Designing a nanobody against a Roadblock/LAMTOR2 domain

The target was a Roadblock/LAMTOR2 domain-containing protein from Actinomycetota.

Target sequence: MSSILRELRSSLQEIEAAVLISSDAMALASDVSGEADEEMIGALSASVLSMGERAAKDLNRGSLEQVIIKGENGYLLLVHCGPDALLSMLVRPEAKLGVVFMEARRTAEELAKLFQ

Starting nanobody, numbered sequentially along the chain: QVQLQESGGGLVQAGGSLRLSCAASGSTSGIDLMGWYRQAPGKEREFVAGILESGFTKYADSVKGRFTISRDNDTVYLQMNSLKPEDTAVYYCAAGRYSRRRGGGRMDYWGQGTQVTVSS

Predicted starting complex, target first:
């Protein structure tokens, strides 16, 4: 369990799982609750990221910044953490997404500063 | 409170490999971060590679693809491949704890260093 991801989840109870994924779709770290499957989250997030990046580029929307998938039981959110990593989150449907994205950005900035 | 002991340094020809080890002992509970830094004569100490307790890794651009950091409990390793003369330095093991109140992770504990010399 990663201390950074644990702190992200402890700051917002609405986040059910957080997985940090490399550009080659490998899980680099995770903090998940219950029966969440970090490997499945990683694989699905990589597929969604690939399609989102292609869509943003081909439709002239610029570089992909985030992905939001809303289902009946909540969200899958993807946010870039620098050029080499992706933060993937399962979030409850009650969440205030603005707050979730704000905390995700804070986490991305902390990861960028690690070991400095 | 925490003692770090490096080993595995030495002299090697350019293109060769070395594997550094660093064992942590003492009050190691809560050590979230471990990593390697290096300092060449006349230069500032620089980050080389780091690893979280979860397995998340980060590398300096100058060593990406050549160096691999790994961790087994309180021991961290640095596999150094395709070594170059500019990799010559004293390599320091470092360890710390992550806290958002302290601005993230800081390396509170340092080893004595191990010399790596790469001849051309």
């Amino acid at each position: 369990m990663s201390s950074i991801l644990r702190e992200l989840r402890s700051s917002l109870q609405e986040i059910e799982a957080a997985v940090l994924i490399s550009s080659d779709a490998m899980a680099l770290a995770s903090d998940v609750s219950g029966e969440a499957d970090e490997e499945m989250i990683g694989a699905l997030s990589a597929s969604v990221l690939s399609m989102g990046e292609r869509a943003a580029k081909d439709l002239n929307r610029g570089s992909l910044e985030q992905v939001i998938i809303k289902g009946e039981n909540g969200y899958l959110l993807l946010v870039h953490c620098g050029p080499d990593a992706l933060l993937s989150m399962l979030v409850r449907p009650e969440a205030k997404l603005g707050v979730v994205f704000m905390e995700a950005r804070r986490t991305a900035e902390e990861l960028a500063k690690l070991f400095q | 409170q925490v003692q770090l002991q490096e080993s595995g340094g030495g002299l090697v020809q350019a293109g060769g490999s070395l594997r550094l080890s660093c064992a942590a002992s003492g009050s190691t509970s809560g050590i979230d971060l471990m990593g390697w830094y290096r300092q060449a004569p006349g230069k500032e100490r620089e980050f080389v590679a780091g690893i979280l307790e979860s397995g998340f890794t980060k590398y300096a651009d100058s060593v990406k693809g050549r160096f691999t950091i790994s961790r087994d409990n309180d021991t961290v390793y640095l596999q150094m491949n395709s070594l170059k003369p500019e990799d010559t330095a004293v390599y320091y093991c470092a360890a710390g704890r992550y806290s958002r109140r302290r601005g993230g992770g800081r390396m509170d504990y340092w080893g004595q260093g191990t010399q790596v010399t790469v001849s051309s």

All structures were computer models, and effects on binding were predicted from them rather than measured.

The first candidate, K58R in CDR2, was a poorer predicted binder than the starting design. The lysine had hydrogen-bonded to the target backbone at A112 and L114 and rested against target F115. Arginine keeps the charge, so its broader tip may have fitted less well, but the candidate could not be placed reliably on the target.

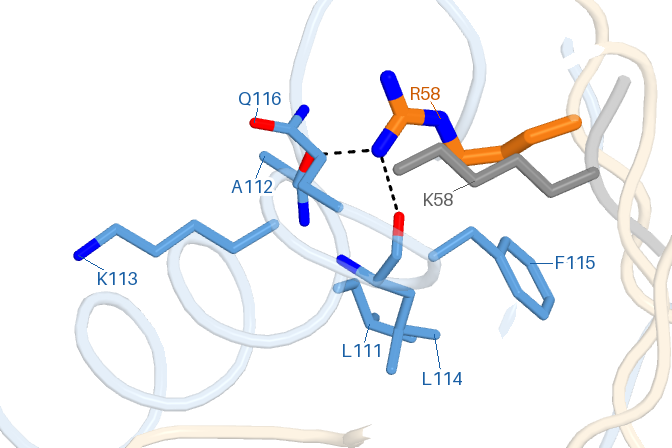
K58R beside target A112, L114 and F115, with the old side chain gray, the new one orange and target residues blue. Throughout, dashed lines are the polar contacts of just the one model drawn; the text counts only contacts that most of the models share.

With E53Y, also in CDR2, predicted affinity decreased sharply. The glutamate had only grazed target M1, and no dependable model of the new complex emerged. So faint a contact does not explain the size of the loss.

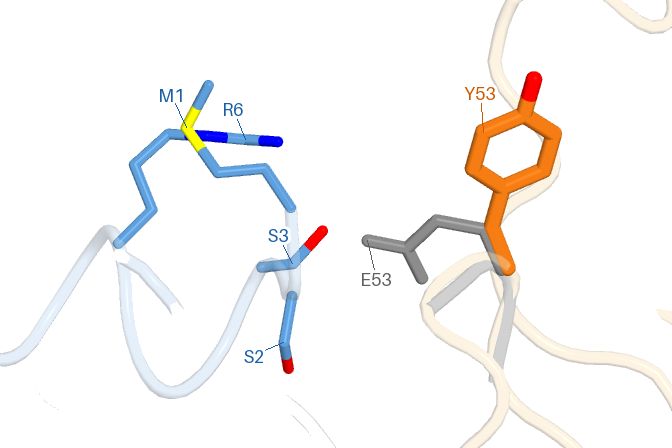
E53Y laid onto the earlier design's pose, near target M1, S2, S3 and R6.

In CDR3, R100N was predicted to destabilize the complex. The arginine had formed salt bridges with target E7 and E110 and a hydrogen bond to T107, despite lying near the target's positive R106. Short, neutral asparagine cannot make salt bridges, a plausible cause of the decline, although its placement was uncertain.

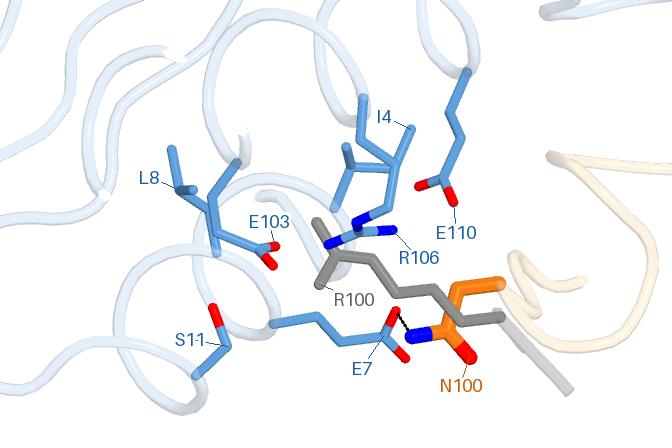
R100N with target E7, E103, R106 and E110.

The CDR2 change F56W left predicted affinity about the same, and the incumbent stayed. Both rings nestled among target L20, L28, L111 and L114, although a backbone hydrogen bond to L28 was absent with tryptophan. This hydrophobic patch apparently had room for a larger ring without rewarding it.

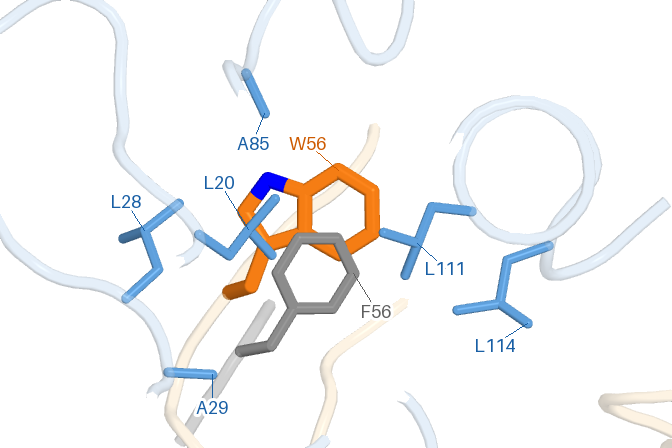
F56W among target L20, L28, L111 and L114.

R100Y was expected to be a much weaker binder. Its binding geometry was unresolved, but tyrosine, like asparagine, lacks the charge that had paired with target E7 and E110. A bulky ring seemed an even poorer substitute for the flexible arginine.

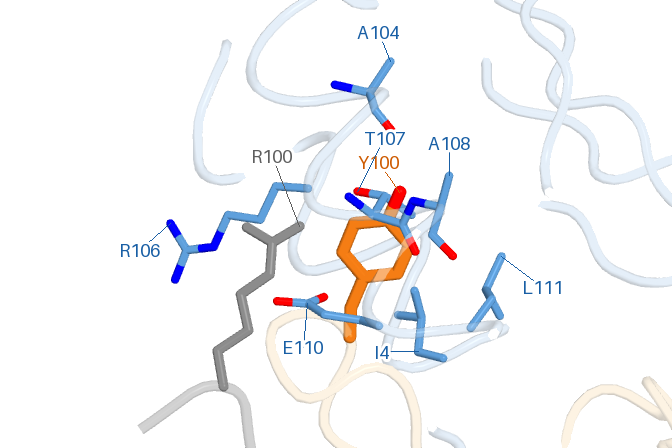
R100Y superimposed on the earlier design's pose, with target R106, T107 and E110.

Predicted affinity decreased with D32Q in CDR1. The aspartate had hydrogen-bonded to target S3. Glutamine is longer and uncharged, and may have suited that short polar contact less well, though the model was too uncertain to show this.

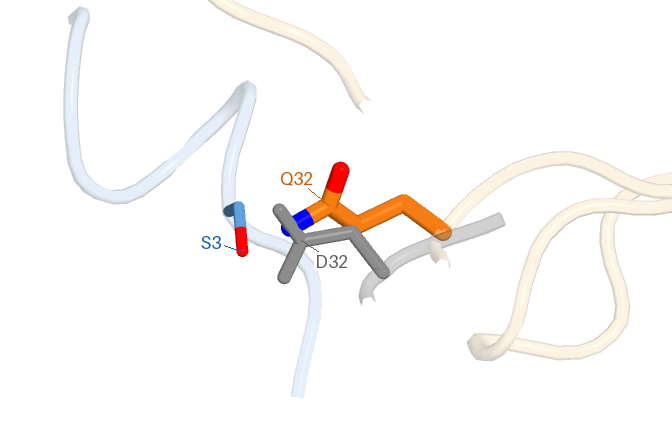
D32Q next to target S3.

Y98F, in CDR3, gave a poorer predicted binder. The tyrosine had lain against target S3, I4, E7 and L114 and hydrogen-bonded to E110. The new contacts could not be established, but phenylalanine lacks only the hydroxyl, which suggests that this bond mattered.

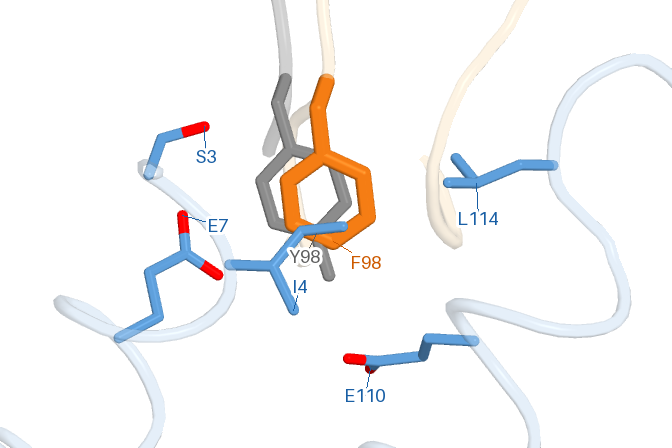
Y98F with target S3, I4, E7, E110 and L114.

G55R, in CDR2, was predicted to stabilize the complex greatly, and this candidate became the incumbent. Glycine had scarcely reached target L28, whereas arginine lay against it and hydrogen-bonded to the backbone of target A27. The long side chain probably helped by covering unused surface while supplying a polar contact. Elsewhere, binder E53 gained contact with target S2, while hydrogen bonds from binder K58 to target L114 and from binder R100 to target T107 disappeared. Subsequent candidates all carried R55.

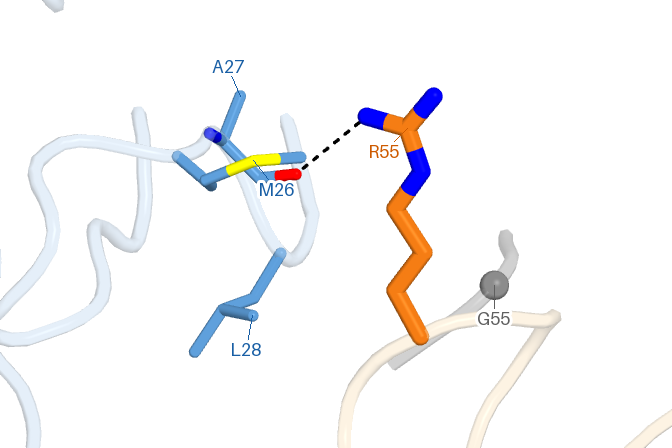
G55R alongside target M26, A27 and L28.

F56E made a far poorer predicted binder than the new incumbent. No trustworthy arrangement was found for it, but replacing the ring among the target's leucines with a carboxylate would likely sacrifice hydrophobic packing and bury an unpaired charge.

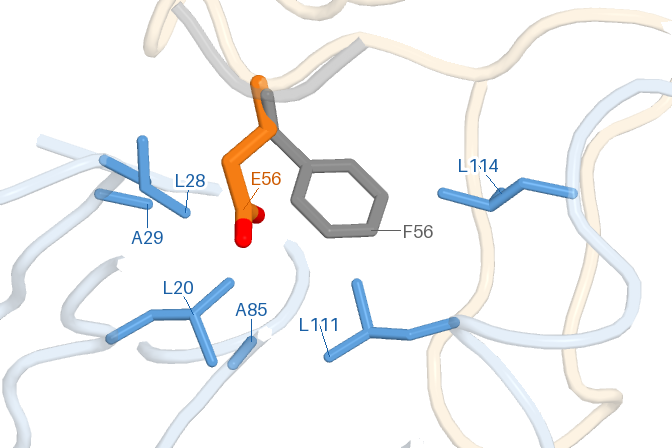
F56E overlaid on the earlier design's pose, among target L20, L28, L111 and L114.

A large decrease in predicted affinity followed Y98V. Valine still touched target I4 and L114, but lost S3, E7 and the hydrogen bond to E110, presumably because it is short and nonpolar. Binder R100 regained its bond to target T107, which did not make up the difference.

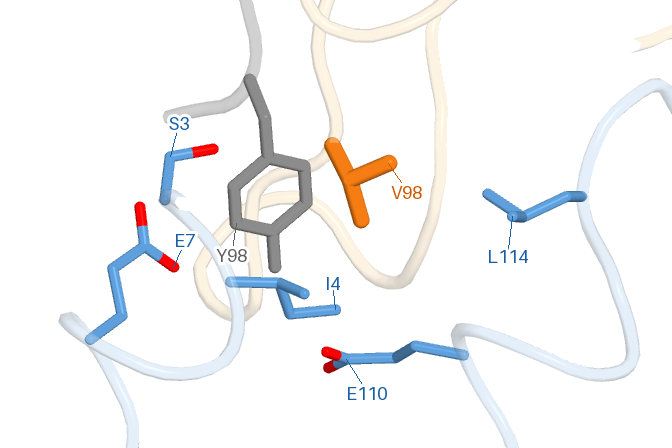
Y98V near target I4, E7, E110 and L114.

The CDR2 change L52G was predicted to destabilize the complex severely. Leucine had pressed against target L114, while glycine merely brushed M1 and F115, probably leaving a gap and a looser loop. Binder R55 also lost its bond to target A27, although binder F56 gained contact with target M1 and binder K58 recovered its bond to target L114.

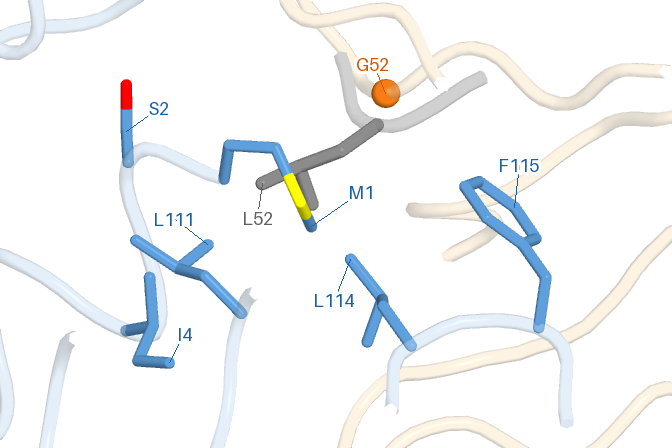
L52G with target M1, L114 and F115.

The candidate with Y98M was expected to be a weaker binder. Like valine, methionine retained only the contacts with target I4 and L114. Its greater length may have softened the loss, but none of the replacements offered tyrosine's combination of ring and hydroxyl.

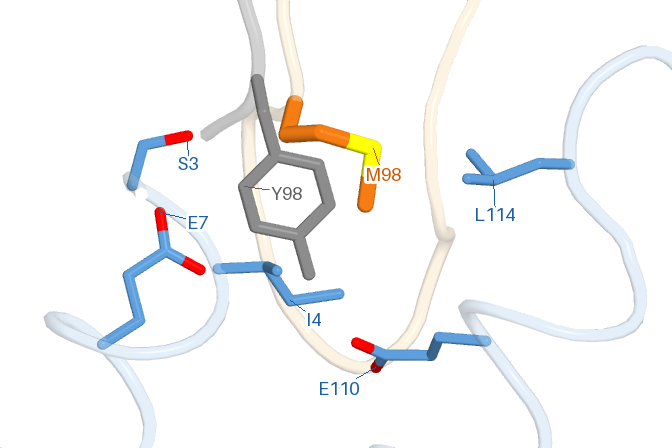
Y98M beside target I4, E7, E110 and L114.

Predicted affinity was essentially unchanged by F56Y, which was not kept. Tyrosine met the same target leucines as phenylalanine. Together with the tryptophan and glutamate results, this suggested that a large hydrophobic surface mattered more than the particular ring.

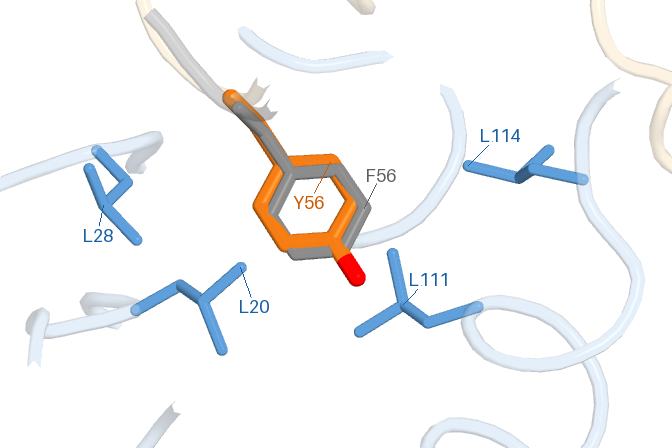
F56Y amid target L20, L28, L111 and L114.

K58Y decreased predicted affinity. In the incumbent, the lysine hydrogen-bonded to the target backbone at L111 and A112 and touched F115. Tyrosine kept the L111 bond and F115 contact and added packing against L111 and L114, but lost the A112 bond, while binder F56 lost touch with target L114. As with arginine, a bulkier end may have suited this stretch of backbone less well than lysine's compact amine.

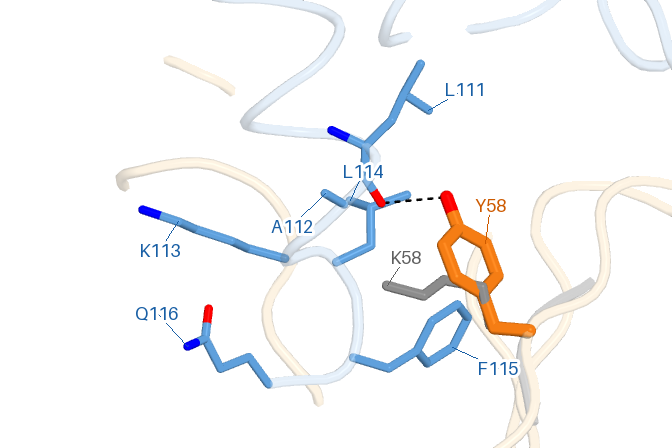
K58Y near target L111, A112, L114 and F115.

R97S, in CDR3, produced a better predicted binder and joined G55R in the incumbent. The arginine had made no consistent target contact, and serine only skimmed target S3, so the benefit was probably indirect. Binder L52 now reached target A29, and binder E53 packed against target M1 and hydrogen-bonded to its backbone. In exchange, the binder gave up F56's contact with target L114, K58's bond to target A112 and R100's packing against target E7. The smaller residue may have let the loops settle differently.

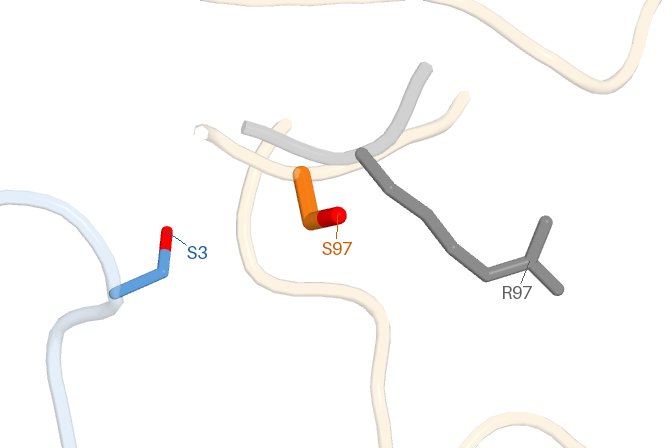
R97S next to target S3.

L52E was predicted to destabilize the complex relative to that incumbent. Leucine had contacted target A29 and L114. Glutamate kept L114, lost A29, and hydrogen-bonded to target S2 and the backbone of S3. Binder R55 gained a salt bridge to target E38 and binder F56 regained contacts, but binder D32 and E53 lost their bonds to the target backbone at S3 and S2. The new carboxylate may have competed with those acidic neighbours while sitting in a partly hydrophobic site.

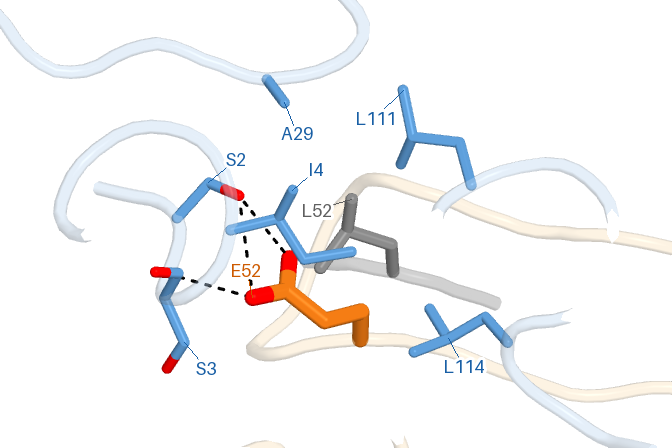
L52E with target S2, S3, A29 and L114.

The best design overall combined G55R and R97S. It was expected to be a much stronger binder than the starting nanobody, and its interface was modelled with moderate confidence.

Final sequence: QVQLQESGGGLVQAGGSLRLSCAASGSTSGIDLMGWYRQAPGKEREFVAGILESRFTKYADSVKGRFTISRDNDTVYLQMNSLKPEDTAVYYCAAGSYSRRRGGGRMDYWGQGTQVTVSS

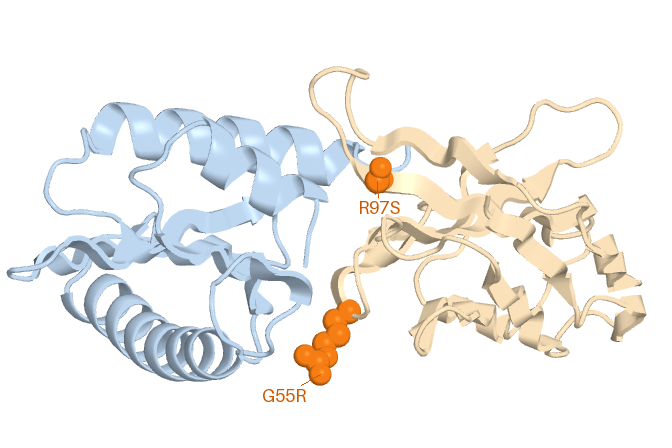
The whole final complex, with the target pale blue, the binder pale orange and the side chains changed by G55R and R97S as orange spheres.

Against this target, the predictions favored a hydrophobic centre edged with specific polar contacts. Binder position 56 did best with an aromatic ring against the target's leucines, and position 52 with leucine against target A29 and L114. Position 98 preferred tyrosine, with its ring against target I4 and L114 and its hydroxyl available to E110. Binder L33, Y37, F47 and M107 surrounded target F115, although none was varied.

At the edges, the predictions favored arginine at binder position 55 to reach the backbone of target A27, lysine at 58 beside target A112 and F115, and a small serine at 97. Acidic D32 and E53 on the binder suited the target's N-terminal residues. Position 100 preferred arginine near the target's glutamates, with E103 as its partner in the final model. The changes to avoid were putting an acid at 52 or 56, removing the side chain at 52, dropping the ring or hydroxyl at 98, enlarging 58, and replacing the charged residues at 32, 53 or 100 with neutral ones.